The binder covered a patch of NADPH-dependent 7-cyano-7-deazaguanine reductase from Chloroherpeton thalassium where strands and loops meet a positively charged helical face. Every structure and binding effect described here came from computation, with nothing measured.

Target sequence: MKPELLETFENQYPNRDYTIEIVNPEFTSVCPKTGLPDFGTITLQYIPNKLCVELKSLKYYYLEFRNAGIFYENVTNKILDDLVKAVKPKEMKIISEWKARGGITTTVTASYEAEK

Starting sequence of the 91-residue minibinder: DEIREYFEDLKEHAREVARRYRREIRRARRRGDRRLIRELRREFRMDMRWLIRMFRKIRRRYRGGFDMDEELEEFFEEEELDEYLEELFLQ

Backbone model:
């Protein structure tokens, strides 16, 4: 994965809290056990501080996972950690929802809140 | 059973990707945005190559199995995955 691909721009409304939600319904990664693709939806929700994430860079950042062998839990936490480092938000949440395997569906939620 | 889940999900993903590229290219053409059209075509080719590679992975795992599902057998008897994917994007 390449967190250096992430680009940001200045939040011009830093004195009010507002929530940005960005949904990628075409997220893919590879199951480390089978080598076959897993399909999911990644929802990014955050309250910006000084910076907002640039969408085209986020798209390419997500695409780096499509050939990566990584479990659902680790994908979700890796994305959170990378975005927190790049964006430095007041709050951030990553929700991943995955296609069923063996009749079992998985949703992973990882959250971050900045210290005051 | 598990292989069939991967196959069905990959087909659904391919259909979704094709529908999105068709919409985005049509929109870019209406706006005369030639740079965006070139970028979308490059991304489309990358997605096609990735899809072909993934379908071939599933085929190898399925052919290595004990039983062959009739639908999967018929799908992989089609000689050109490129034709299947191209038809999705032209439809």
């Amino acid at each position: 994965m390449k967190p250096e691909l992430l680009e940001t721009f200045e939040n011009q409304y830093p004195n009010r809290d507002y929530t940005i939600e960005i949904v990628n319904p075409e997220f893919t990664s590879v199951c480390p056990k089978t080598g076959l693709p897993d399909f999911g939806t990644i929802t990014l929700q955050y309250i910006p501080n000084k910076l907002c994430v640039e969408l085209k860079s986020l798209k390419y950042y997500y695409l780096e996972f499509r050939n990566a062998g990584i479990f659902y839990e680790n994908v979700t936490n890796k994305i959170l950690d990378d975005l927190v480092k790049a964006v430095k938000p007041k709050e951030m949440k990553i929700i991943s929802e995955w296609k069923a395997r063996g009749g079992i569906t998985t949703t992973v939620t990882a959250s971050y809140e900045a210290e005051k | 059973d598990e292989i069939r889940e991967y196959f069905e999900d990959l087909k659904e993903h391919a259909r979704e990707v094709a529908r999105r590229y068709r919409r985005e290219i049509r929109r870019a053409r209406r706006r005369g945005d030639r740079r965006l059209i070139r970028e979308l075509r490059r991304e489309f080719r990358m997605d096609m190559r990735w899809l072909i590679r993934m379908f071939r992975k599933i085929r190898r795992r399925y052919r290595g199995g004990f039983d062959m599902d009739e639908e999967l057998e018929e799908f992989f008897e089609e000689e050109e995955l490129d034709e299947y994917l191209e038809e999705l994007f032209l439809q």

The binder's helix 1 lay along the target's E26, T34, L36, P37, F39 and the K99–G102 loop. Helix 2 ran from the target's K56, K59, Y60 and R66 to its T34–P37 stretch. Each variant was compared with the parent sequence, meaning the best design so far, initially the starting one.

## Variant 1

With E5K, D9F, L10V and R20L, predicted binding went down sharply. No reliable complex emerged. In the parent, D9 and R20 of helix 1 had formed salt bridges with the target's R101 and E26, which hydrophobic replacements cannot make. K5 may also have been repelled by R101.

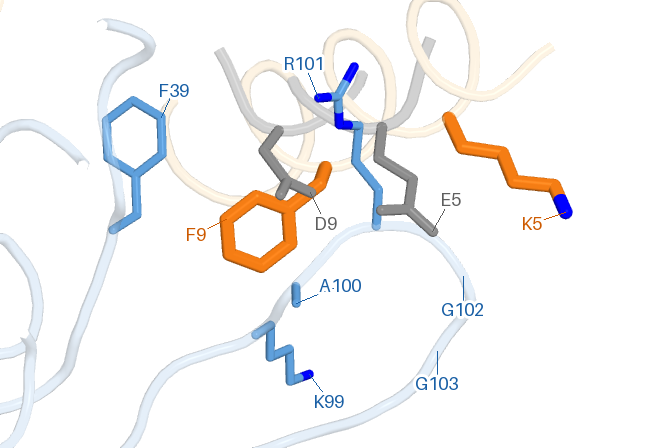
D9F and E5K beside the target's F39, K99 and R101, with old side chains gray, new ones orange and target residues blue. These views use one predicted model apiece and draw its polar contacts as dashes; some don't hold up in repeat predictions, and the text doesn't count them.

## Variant 2

E5L with L10I seemed to diminish modelled affinity. E5 had rested against the target's R101 and hydrogen-bonded to the G102 backbone, whereas L5 made no lasting contact. I10 kept the target's F39 and added P37, but the binder's Y6 let go of T34. The extra packing apparently could not repay the lost polar contacts.

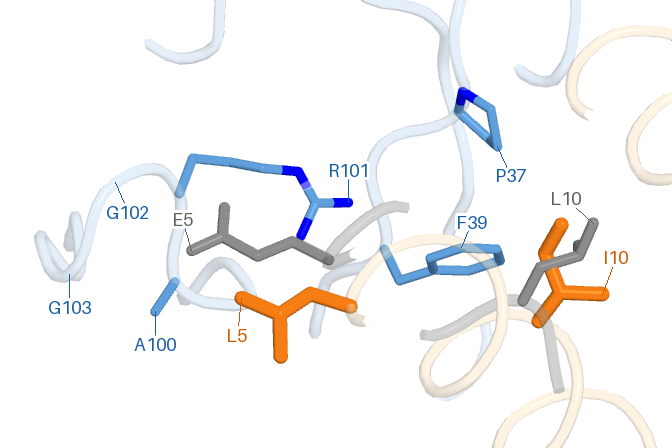
E5L and L10I near the target's P37, F39, R101 and G102.

## Variant 3

The variant carrying E2I, E5M, M46R and D47N was predicted to be affinity-lowering. M5 still leaned on the target's R101 but lost the G102 hydrogen bond. On helix 2, N47 reduced a salt bridge with the target's R66 to a hydrogen bond. Both removed acids were plausible causes, since positions 2 and 46 hardly reached the target.

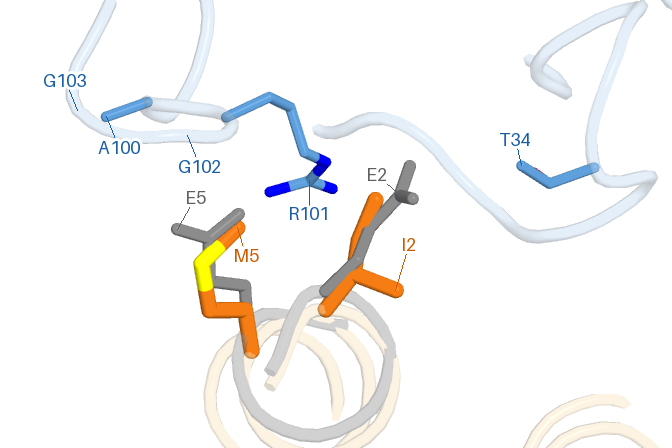
E5M and E2I near the target's T34, R101 and G102.

## Variant 4

Were the binder to take on Y6F and D47N, the expected result would be a large loss of binding. F6 stayed against the target's L36, P37 and R101 but lacked the hydroxyl that had bonded to T34. N47 only grazed the target's R66. Ring packing alone seemed insufficient, although the two effects could not be separated.

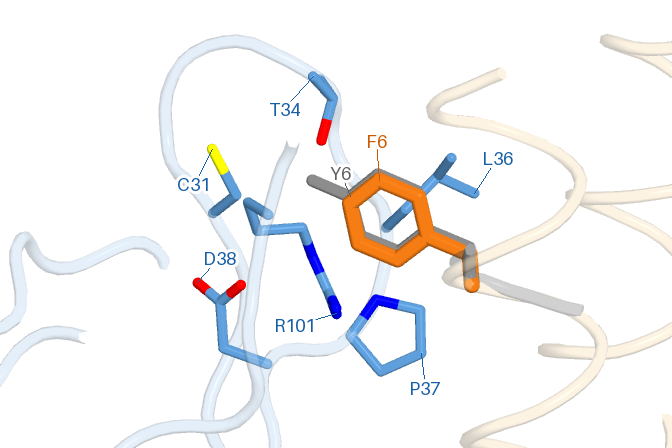
Y6F among the target's T34, L36, P37 and R101.

## Variant 5

Within the binder, I3W and R20N decreased predicted affinity. Position 3 was peripheral before and after. N20 offered the target's E26 a hydrogen bond in place of a salt bridge, and the binder's E16 now sat close to that same acid. Removing the arginine probably left these negative charges uncompensated.

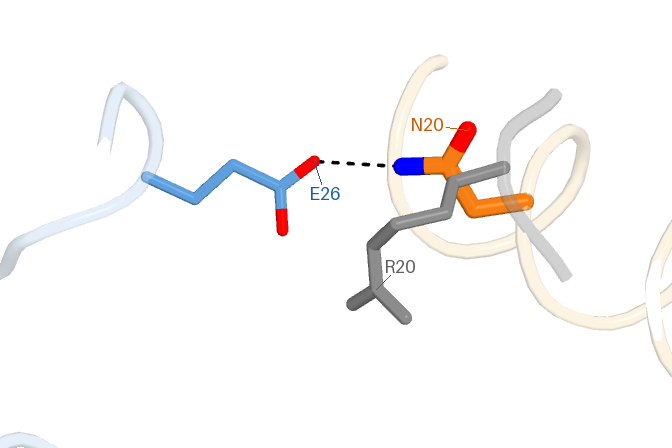
R20N beside the target's E26.

## Variant 6

For D9I and W50D, computed binding fell steeply, and the model could not place the binder with confidence. W50, on helix 2, had spread over the target's T28, P37, F39 and R66 and hydrogen-bonded to N67. A small acid presumably could not cover that surface, while I9 gave up the charge pairing with R101.

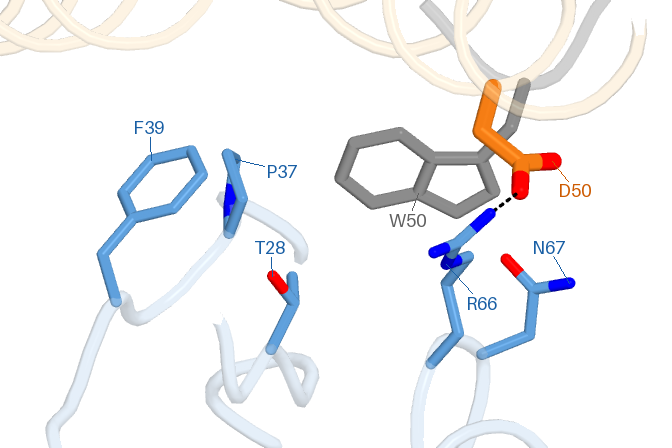
W50D facing the target's T28, P37, F39, R66 and N67.

## Variant 7

E16D, W50E, I58Y and R61K together seemed to diminish predicted affinity greatly. Again no dependable pose was found. Positions 16 and 58 had only brushed the target, and R61 had bonded to its T34 backbone. Replacing the broad W50 ring with another acid was the likeliest cause.

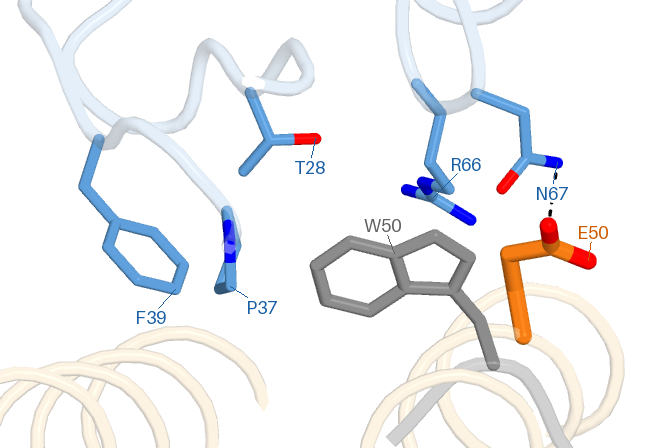
W50E facing the target's T28, P37, F39, R66 and N67.

## Variant 8

The variant with I3K, L10N, R20H and E39D was modelled as strongly affinity-lowering. The binder adopted a different pose, with residue 20 moving from the target's E26 to L36. N10 lost the leucine's contact with the target's F39, and D39 lost the glutamate's links to K56 and Y60. Losing anchors on both helices may have allowed the shift.

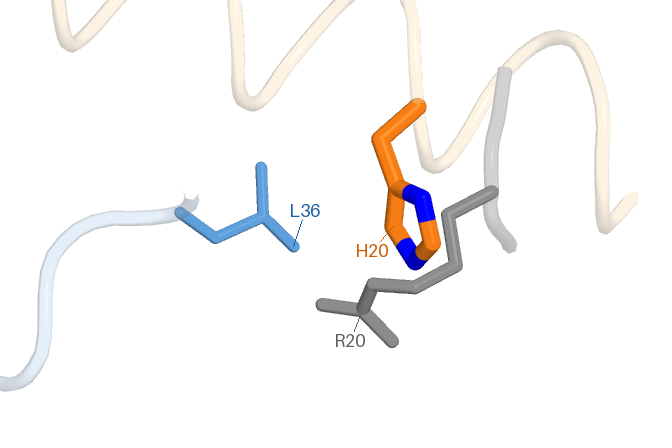
R20H near the target's L36, with the old binder laid onto the new pose.

## Variant 9

Were R53F and R61K introduced, essentially no change in binding would be expected. F53 dropped a hydrogen bond to the target's N67, suggesting that it was dispensable. K61, also a long, positive donor, kept the bond to the target's T34 backbone and added packing against L36. The parent sequence was retained.

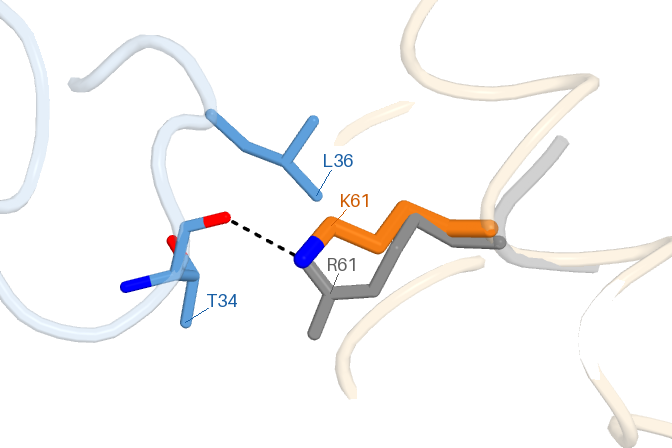
R61K beside the target's T34 and L36.

## Variant 10

The I3Q and D9S changes decreased the binder's computed affinity. Position 3 again contributed little. S9 still touched the target's F39 but lost K99 and the R101 salt bridge, and the binder's E5 also left R101. Serine was probably too short to engage that loop.

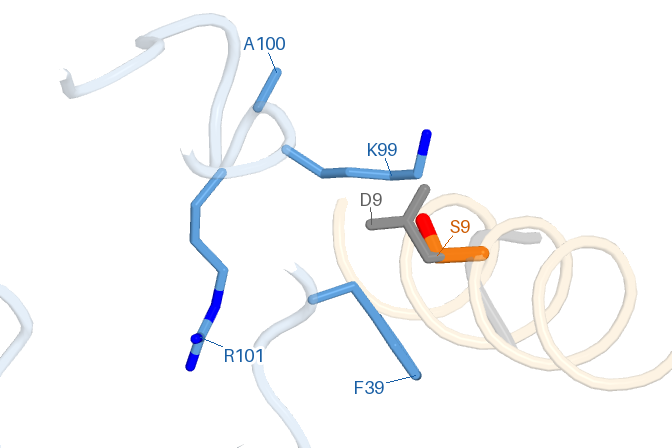
D9S near the target's F39, K99 and R101.

## Variant 11

With D9Q, E16Q, E43D and E86D, predicted binding went up, and this variant became the parent sequence. Q9 kept the packing against the target's F39 and K99 and hydrogen-bonded to R101 and the A100 backbone, while the binder's E5 took over the R101 salt bridge. A longer polar side chain seemed to suit this loop.

Q16 settled against the target's E26, plausibly helped by shedding its negative charge. D43 preserved the bonds to the target's K59 and Y60 and added packing on Y60. Position 86 lay outside the interface. No substitution could be credited alone.

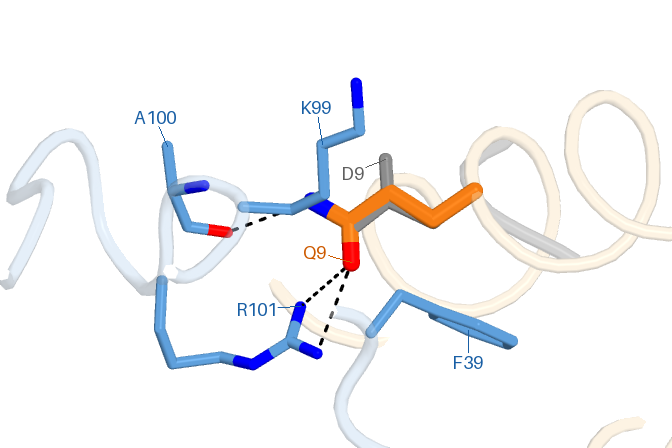
D9Q near the target's F39, K99, A100 and R101.

## Variant 12

Q9S, I37V, R61A and L90N seemed to lower modelled affinity. S9 again touched only the target's F39, and the binder's E5 lost its R101 salt bridge. A61 could not bond to the target's T34 backbone, and positions 37 and 90 made no steady contact. Shortening residues 9 and 61 was the probable cost.

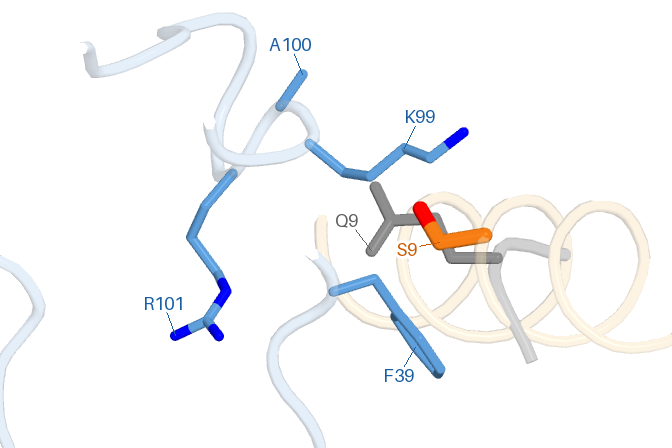
Q9S near the target's F39, K99, A100 and R101.

## Variant 13

The combination H13K, D43E, R53E and R61A was predicted to be affinity-lowering. K13 gained a bond to the target's E26 backbone but left T28. E43 lost the packing against the target's Y60, and E53 made no contact. With A61 unable to bond to the target's T34, and the binder's Y6 releasing it too, that end of the interface probably loosened.

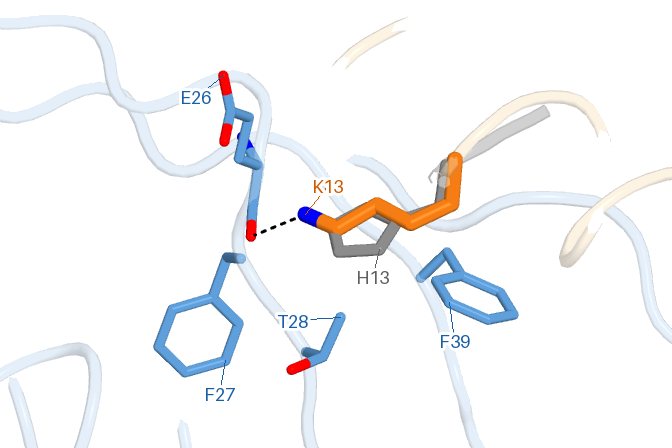
H13K near the target's E26, T28 and F39.

## Variant 14

Were the binder given M46I, W50F, R53K and M54L, a loss of binding would be expected. F50 kept the target's T28 and R66 but lost P37 and the N67 hydrogen bond, consistent with a smaller ring lacking the indole NH. L54 met the target's P37 as methionine had, and positions 46 and 53 stayed marginal. The binder's D43 also lost the target's Y60.

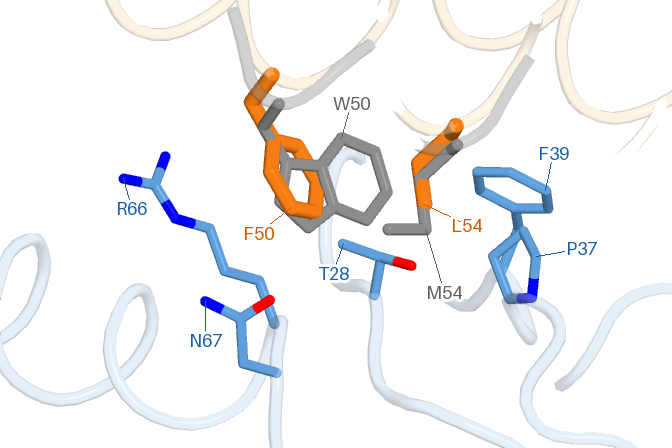
W50F and M54L near the target's T28, P37, R66 and N67.

## Variant 15

Y6E and H13F greatly decreased predicted affinity, leaving no trustworthy pose. Y6 had bonded to the target's T34 and nestled against L36, P37 and R101, a partly hydrophobic site that likely suited glutamate poorly. F13 also put a nonpolar ring where histidine had met the target's charged E26.

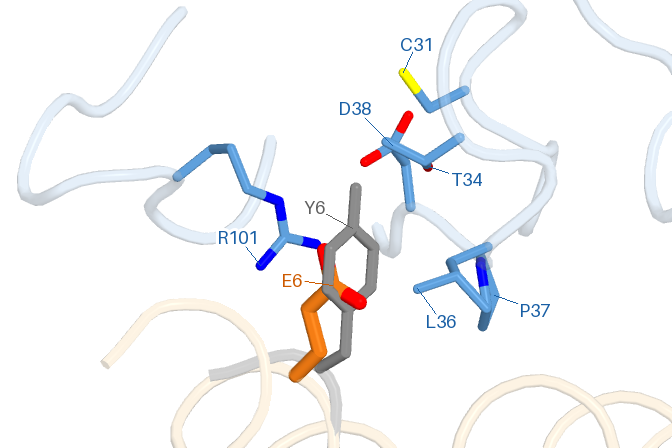
Y6E near the target's T34, L36, P37 and R101, with the variant laid onto the earlier design's pose.

## Variant 16

For K57R and M68I, computed binding rose, and both were carried into the parent sequence. K57, on helix 2, had only skimmed the target's G35 and L36 in the parent. R57 hydrogen-bonded to the G35 backbone and lay against L36. Its longer reach was the likelier explanation, though the noncontacting I68 on helix 3 was never tested separately.

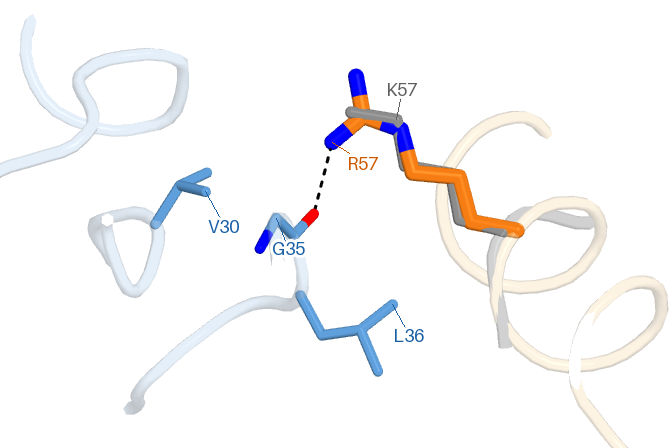
K57R beside the target's V30, G35 and L36.

## Variant 17

I37A with D43E seemed to leave predicted affinity intact. Position 37 stayed clear of the target. E43 lost some packing against the target's Y60 but kept the hydrogen bond to it and the K59 salt bridge, so either acid appeared adequate. The parent sequence stood.

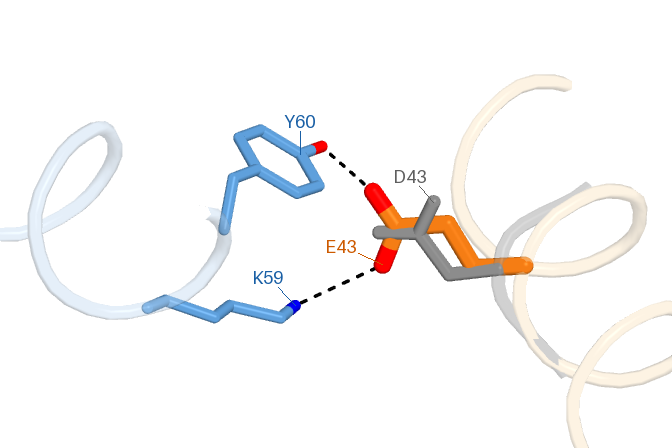
D43E beside the target's K59 and Y60.

## Variant 18

The variant with D47V and R57Y was computed to be strongly affinity-lowering. V47 gave up the salt bridge to the target's R66 and merely brushed L63. Y57 still lay against the target's L36, with its backbone hydrogen bond moved from G35 to T34. The missing acid was the stronger suspect, as every variant lacking D47 had fared worse.

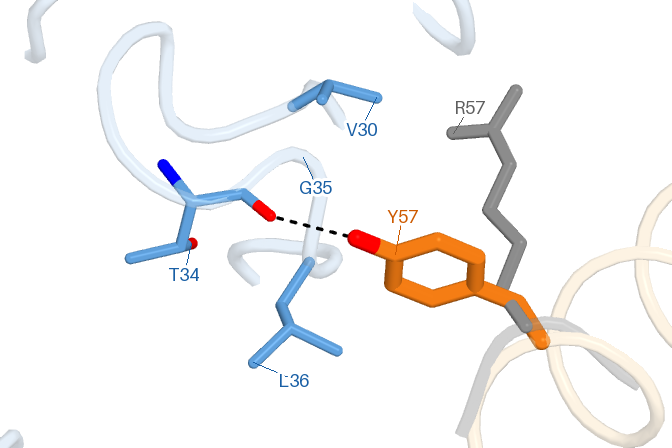
R57Y near the target's T34, G35 and L36.

## The resulting design

The best design was variant 16, carrying D9Q, E16Q, E43D, K57R, M68I and E86D. It was predicted to bind better than the start, with a confidently modelled interface.

Final sequence: DEIREYFEQLKEHARQVARRYRREIRRARRRGDRRLIRELRRDFRMDMRWLIRMFRRIRRRYRGGFDIDEELEEFFEEEELDEYLDELFLQ

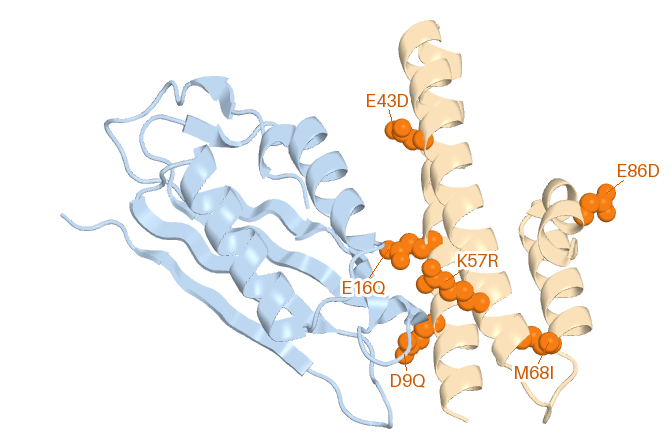
The final complex, with the target pale blue, the binder pale orange and side chains that differ from the start as orange spheres.

Because substitutions always came in groups, the preferences at single positions remained inferences. The predictions favored a core of Y6, L10 and W50 over the target's P37 and F39 region, with both aromatics also supplying hydrogen bonds. Around it, they favored acids at binder positions 5, 39, 43 and 47, facing the target's R101, K56, K59 and R66, and R20 opposite its E26, with H13 and neutral Q16 nearby. Glutamine at position 9 suited the target's K99–R101 loop. Arginine at 57 and arginine or lysine at 61 suited the backbone of its G35 and T34.

The predictions argued against acids or phenylalanine at positions 6 and 50, short or hydrophobic replacements at 9, alanine at 61, and removing the charge at 5, 20 or 47.